Researcher: The target is the bacterial lipoprotein-releasing system ATP-binding protein LolD: MAERQTRGIIIEGLRKRYGAGETAVDALKGVDMAVSPGEVVGLIGPSGSGKTTLLKCLGAVIEPTAGRMTLGNDVIYDGKWRIKDLRALRRDRIGFIFQAPYLIPFLNVTDNVALLPMLAGHSDGESRTRAGELLEALDVAHRASAMPSQLSGGEQQRVAIARALANRPPVILADEPTAPLDSERALSVITILNAMAKQYETAIIVVTHDEKIIPTFRRIYRIRDGRTEETAGEGRSTEKPETGKPEEERA

The starting nanobody, numbered sequentially along its chain, is: QVQLQESGGGLVQPGGSLRLSCAASGFTSGSYILSWVRQAPGEGREWVSAIIPEIGITYYADSVKGRFTIARDNVKNTLYLLMDSLKSDDTAVYYCARDKDNLGFEKPQWIWGQGTQVTVSS

A model of the two together, with the target as the first chain:
Amino acid sequence: MAERQTRGIIIEGLRKRYGAGETAVDALKGVDMAVSPGEVVGLIGPSGSGKTTLLKCLGAVIEPTAGRMTLGNDVIYDGKWRIKDLRALRRDRIGFIFQAPYLIPFLNVTDNVALLPMLAGHSDGESRTRAGELLEALDVAHRASAMPSQLSGGEQQRVAIARALANRPPVILADEPTAPLDSERALSVITILNAMAKQYETAIIVVTHDEKIIPTFRRIYRIRDGRTEETAGEGRSTEKPETGKPEEERA
Amino acid sequence: QVQLQESGGGLVQPGGSLRLSCAASGFTSGSYILSWVRQAPGEGREWVSAIIPEIGITYYADSVKGRFTIARDNVKNTLYLLMDSLKSDDTAVYYCARDKDNLGFEKPQWIWGQGTQVTVSS
Repeated sequence: MAERQTRGIIIEGLRKRYGAGETAVDALKGVDMAVSPGEVVGLIGPSGSGKTTLLKCLGAVIEPTAGRMTLGNDVIYDGKWRIKDLRALRRDRIGFIFQAPYLIPFLNVTDNVALLPMLAGHSDGESRTRAGELLEALDVAHRASAMPSQLSGGEQQRVAIARALANRPPVILADEPTAPLDSERALSVITILNAMAKQYETAIIVVTHDEKIIPTFRRIYRIRDGRTEETAGEGRSTEKPETGKPEEERA
Repeated sequence: QVQLQESGGGLVQPGGSLRLSCAASGFTSGSYILSWVRQAPGEGREWVSAIIPEIGITYYADSVKGRFTIARDNVKNTLYLLMDSLKSDDTAVYYCARDKDNLGFEKPQWIWGQGTQVTVSS
């Protein structure tokens, strides 16, 4: 039987050229990617590799030059955009996690998460109920009425992850989500992303160069000179060791 | 590109009133967050009031609740701050600010006006 299930995001032969003539730069030279619901995949590459260009194409921020993009069950780009309103596409179908949480400082925690469903046309009650469910799942519901300035950095990040899930996107793009964090906090973010990908059946792409978290990915796309290659990652566990038996640190 | 120009500041006695205006010019774009932010000498910026008109959210800082009112004229593309019962602590430069994309699905792009001085003194 042919497979018909949602794949999160599928990219086929994606190309991006800047400029024309002798000064043209082919930033993407035929990128292939597929990330399924429930997966957290790394996207890794050096400066100048096309990593940022690819991220912007995946996020519908810039237009590719050629290729095909499928989001969930919908082809969104096939040589041209198949979606009339790209801002609505980003709002409704793509979750974003940035290096900084970027919470709206004059909205409380609940309303920061509820904003996206409200903008998508859901009622205030529906939107706040959704926010409450996500805040509970992210173990930050006790801060529901707090303002962002009253939150720790880790709490703010959990709220930003809840916001990214608010409209039930098929894909989440996380852009350097752990770069400013120490190892413990960086691994905690990845643990949360793994749990949320599974619980909400969303595909998560983590764009990063952070050596602290690269070993945690089971699948990695490496981008170099505008082309991607998938490699297996180590898949190192991000869960805390069992309590009650401290492990000796070895030098 | 969007440009914001504040006006209506000035010197006023305690208990007085002022109306600040913020005119937007440049690109025609949807406004998603419209704000008044103030900065007193030697202090950081404080969000005074904000509105997200598309969904009807309005915010007031506790220090100004009941005394300040944010209002918008869609036809004139103008944001207002009506300030009543002014106190010496309200003395600051008041900025109009707009963010098109700080709604959780793109990086924030705050656009700031030049500011208008409000001075409350006897």

Modeller: Every structure and binding outcome here is a prediction; nothing is measured.

Researcher: The first step is F105L in CDR3, where the binder's Phe105 lies against the target's Arg87, Arg90, Arg91, Phe96 and Leu116. Tell me plainly whether it helps or harms binding.

Modeller: It helps predicted binding, so this design becomes the parent for the next swap. Leu105 keeps target Arg91 and Leu116, and binder Glu106 now reaches target Val61. The smaller, still hydrophobic side chain may fit more easily against these helices.

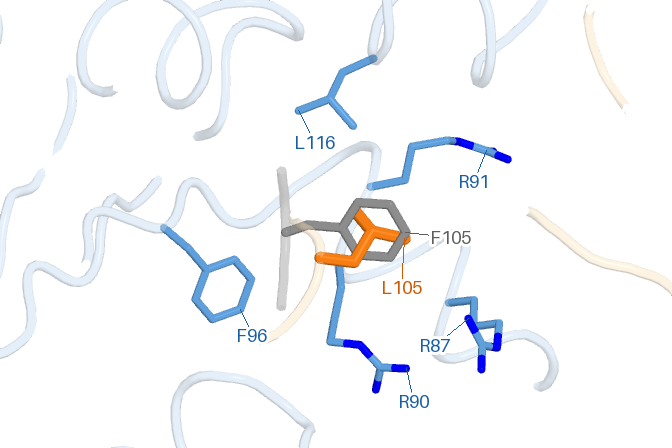
F105L beside target Arg87, Arg90, Arg91, Phe96 and Leu116, with the old side chain gray, the new one orange and target residues blue. Here and below, any dashes link polar atoms that lie close in one sampled model; the description keeps to bonds found in a majority of the models.

Researcher: In CDR1, Ile33 touches target Ile104 and Phe106. If I drop I33L from the panel, do I miss a better binder?

Modeller: No, drop it; predicted binding declines. Leu33 keeps Phe106 but loses Ile104, so where the side chain branches seems to matter.

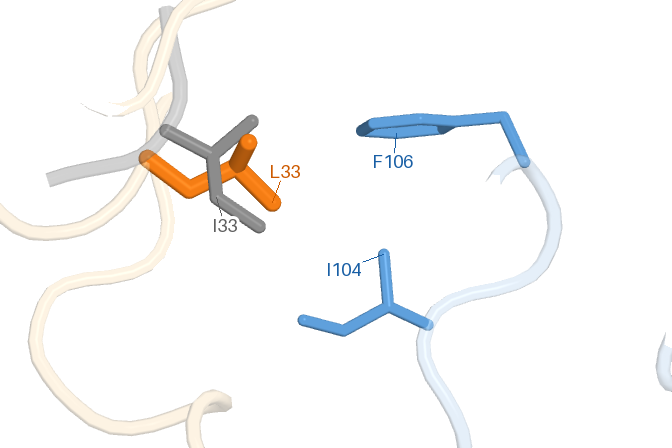
I33L beside target Ile104 and Phe106.

Researcher: Ile57 in CDR2 only grazes target Leu107, Leu115 and Met118. Does the nanobody bind better with I57Y?

Modeller: Yes, it is predicted to, and this becomes the parent. Tyr57 rests on target Phe106 and Leu107. Its broad ring probably covers this hydrophobic loop better than isoleucine can.

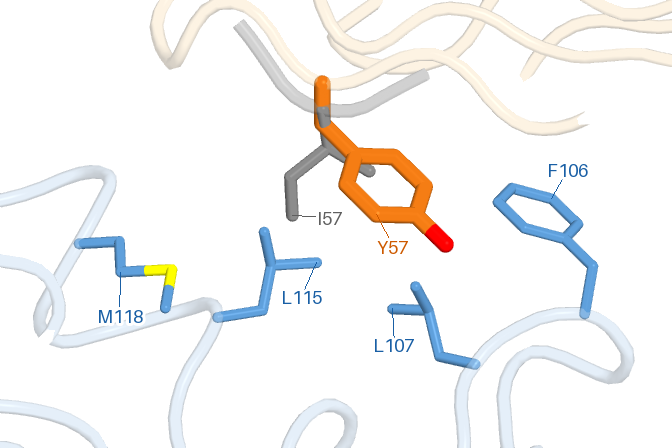
I57Y beside target Phe106, Leu107, Leu115 and Met118.

Researcher: In this parent, binder Leu105 contacts target Arg90, Arg91, Phe96 and Leu116. Does L105D help or harm?

Modeller: It harms predicted binding badly, so leucine stays. The nanobody docks differently, with Asp105 hydrogen-bonding to the backbone of target Gly153 and forming a salt bridge with target Arg185. Despite its arginines, the original site seems to need a nonpolar side chain, since burying a charge near Phe96 and Leu116 would be costly.

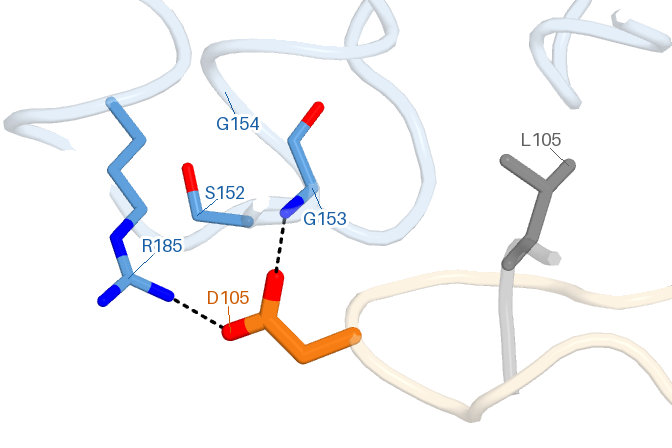
L105D beside target Ser152, Gly153, Gly154 and Arg185, with the old binder laid onto the new pose.

Researcher: Tyr59 in CDR2 leans on target Phe106. Would dropping Y59V mean missing a better binder?

Modeller: No, drop it; modelled binding falls sharply. Val59 still touches Phe106, but binder Gly30 and Tyr32 lose their hold on target Arg87. New hydrogen bonds, from the binder's Ser29 backbone to Arg87 and its Tyr57 to target Asp111, do not compensate. Valine may be too small to replace the ring.

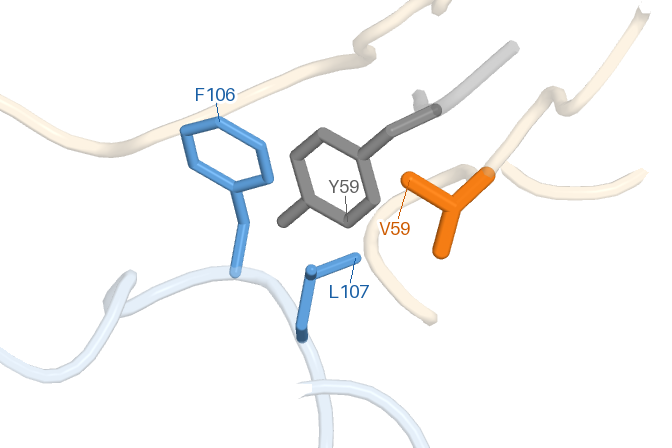
Y59V beside target Phe106 and Leu107.

Researcher: Ser29 in CDR1 just brushes target Arg87. Is binding better with S29Y?

Modeller: No, it is predicted to be about the same, and the parent stands. Tyr29 finds no stable contact. Binder Gly30 and Tyr32 again let go of Arg87, which suggests those contacts count for little.

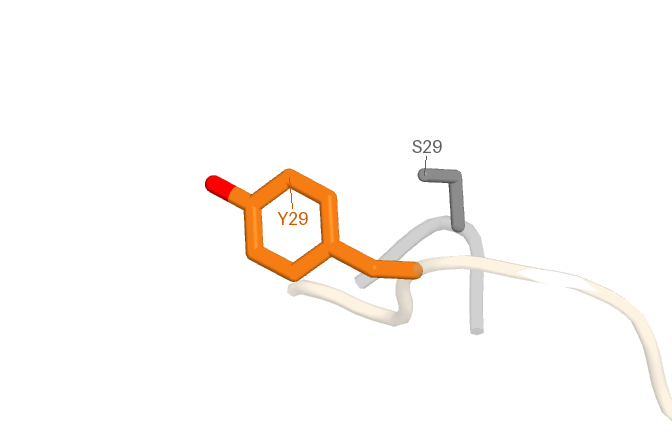
S29Y, with no target residue close enough to be drawn.

Researcher: Back at binder Tyr59, against target Phe106, tell me whether Y59W helps or harms.

Modeller: It harms computed binding greatly, so tyrosine stays. Trp59 touches Phe106, and binder Trp110 joins it. However, binder Tyr57, Glu54 and Leu105 lose target Phe106, Leu119 and Arg90, respectively. The larger ring may unsettle the wider fit.

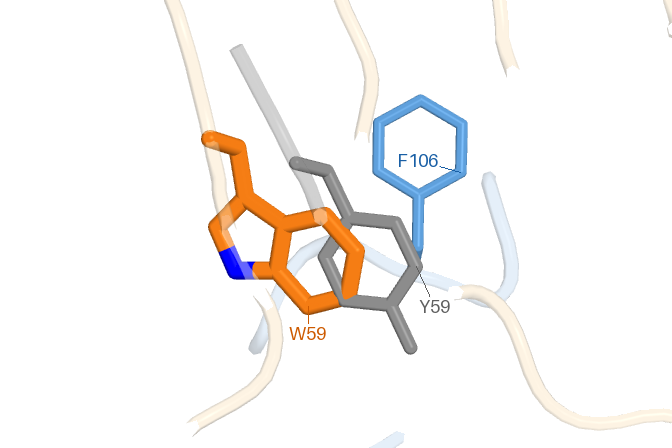
Y59W beside target Phe106.

Researcher: Tyr32 in CDR1 hydrogen-bonds to target Arg87 and lies against both it and Leu119. Would I miss a better binder by dropping Y32L?

Modeller: Yes, keep it; it is predicted to bind better and becomes the parent. Leu32 touches only Leu119, and the backbone hydrogen bond from binder Gly30 to Arg87 goes too. The contacts alone do not explain the gain, though a compact nonpolar side chain may suit Leu119.

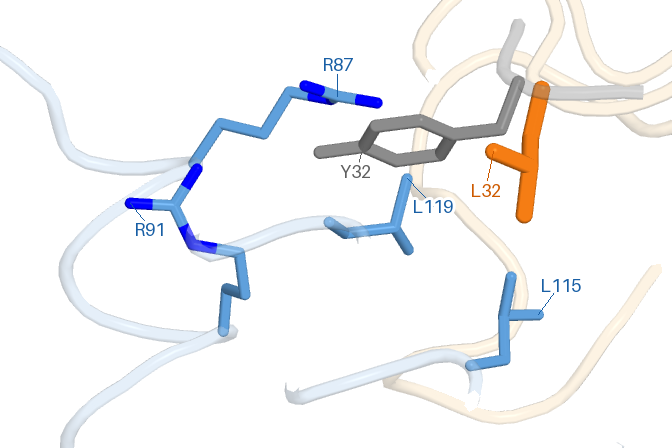
Y32L beside target Arg87, Arg91, Leu115 and Leu119.

Researcher: With Leu32 next door, binder Ile33 still touches target Ile104 and Phe106. Does this parent bind better with I33L?

Modeller: No, the prediction is worse again, so isoleucine stays. Leu33 holds Phe106 and loses Ile104 as before, which strengthens the case that reaching both matters.

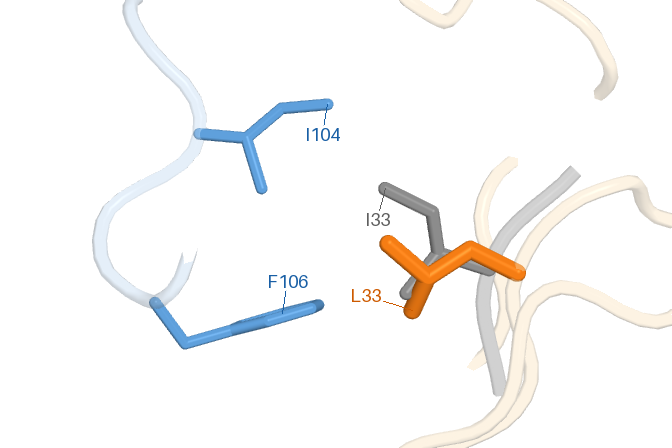
I33L in the Leu32 parent, beside target Ile104 and Phe106.

Researcher: Binder Leu32 sits against target Leu119. Plainly, does L32D help or harm?

Modeller: It harms predicted binding, and the parent is unchanged. Asp32 has no lasting target contact. Binder Leu103 picks up target Leu115 and Leu119, while binder Glu106 loses target Val61. A short, charged side chain probably prefers water to Leu119.

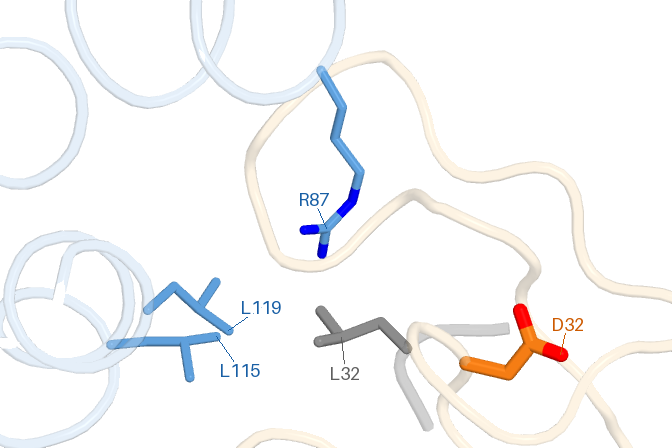
L32D beside target Arg87, Leu115 and Leu119.

Researcher: Glu54 in CDR2 forms a salt bridge with target Arg87 and touches Leu119. If E54W leaves the panel, do I lose a better binder?

Modeller: No, drop it; expected binding declines steeply. Trp54 still touches Leu119 and hydrogen-bonds to its backbone, but the salt bridge is gone. The lost charge, the added bulk or both could be responsible.

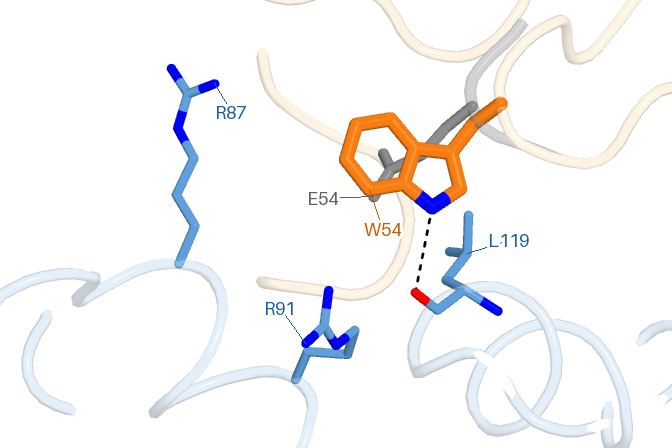
E54W beside target Arg87, Arg91 and Leu119.

Researcher: Its CDR2 neighbour Ile55 rests on target Met118 and Leu119. Is binding better with I55D?

Modeller: No, it is predicted to be far worse, so isoleucine stays. The pose shifts, and Asp55 forms salt bridges with target Arg87 and Arg91, keeping Leu119 but losing Met118. Binder Ser31 and Tyr57 gain target Arg87 and Leu115, respectively, yet binder Leu32 and Glu54 leave Leu119, and Ile33 leaves target Ile104. The charge pairs seem to come at the expense of more valuable hydrophobic packing.

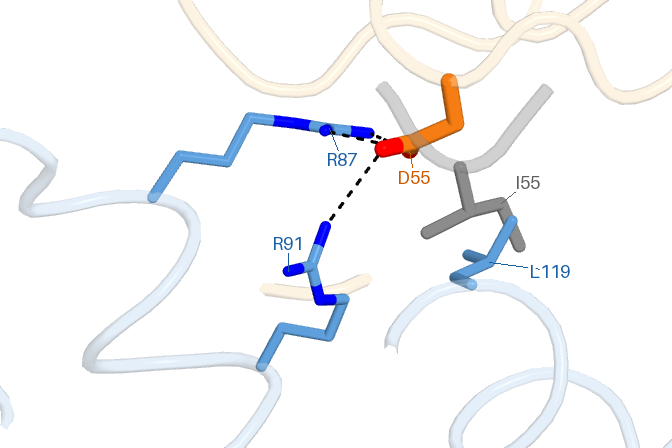
I55D beside target Arg87, Arg91 and Leu119, with the old binder laid onto the new pose.

Researcher: Pro108 in CDR3 lies against target Tyr102. Tell me whether P108L helps or harms.

Modeller: Neither, really, in the prediction, so proline stays. Leu108 keeps Tyr102 and adds target Ile104. That extra contact may be offset by losing proline's rigidity.

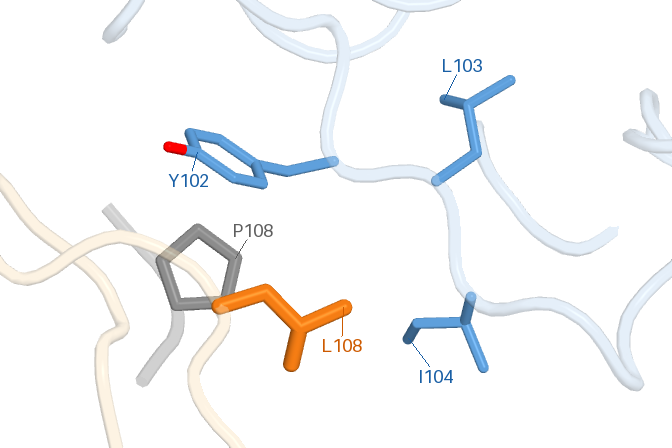
P108L beside target Tyr102, Leu103 and Ile104.

Researcher: Ala50 in CDR2 touches target Phe106. Would leaving out A50Y mean missing a better binder?

Modeller: No, leave it out; modelled binding is much weaker. Tyr50 reaches target Phe106 and Leu107, but binder Tyr57 loses Phe106 and binder Glu106 loses target Val61. The new ring probably crowds a space that is already well filled.

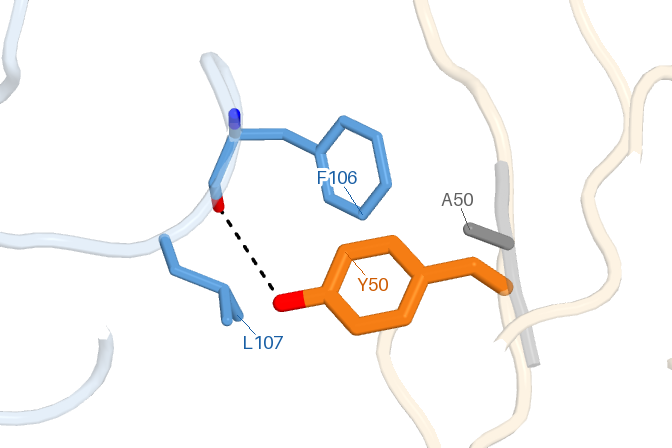
A50Y beside target Phe106 and Leu107.

Researcher: Returning to binder Ile55, on target Met118 and Leu119, does the nanobody bind better with I55N?

Modeller: No, predicted binding is worse, and the parent stands. Asn55 keeps Leu119 but loses Met118. Binder Glu54 gains a salt bridge with target Arg91, while binder Leu32 loses Leu119. Both polar replacements give up Met118, so this position appears to need a hydrophobic side chain.

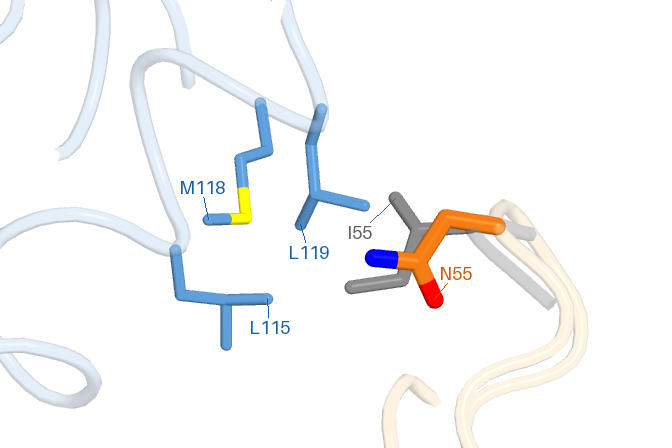
I55N beside target Leu115, Met118 and Leu119.

Researcher: Which design is best overall?

Modeller: The one carrying F105L, I57Y and Y32L. It is predicted to bind far better than the start, with a confidently modelled interface: QVQLQESGGGLVQPGGSLRLSCAASGFTSGSLILSWVRQAPGEGREWVSAIIPEIGYTYYADSVKGRFTIARDNVKNTLYLLMDSLKSDDTAVYYCARDKDNLGLEKPQWIWGQGTQVTVSS

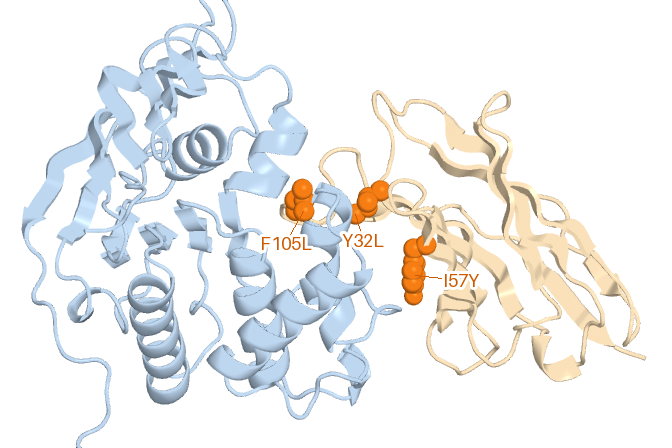
The final complex, with the target pale blue, the binder pale orange and side chains that differ from the start as orange spheres.

Researcher: What does this target want from a binder?

Modeller: The predictions favor snug cover of two hydrophobic patches. On the target's loop from Ile104 to Leu107, they favor the binder's beta-branched Ile33, small Ala50 and tyrosines at 57 and 59, alongside the untested framework Trp47. On the target's helices, they favor medium aliphatic side chains: binder Leu32 and Ile55 around target Leu119, and binder Leu105 by target Arg91. Binder Glu54 supplies a negative charge opposite target Arg87, while the swaps at binder positions 29 and 108 make little difference.

They disfavor aspartate at binder positions 32, 55 and 105, even where it makes salt bridges, as well as asparagine at 55 and leucine at 33. Size appears to matter too: they argue against bulky rings at 50 and 54, and against trading Tyr59 for either the smaller valine or the larger tryptophan.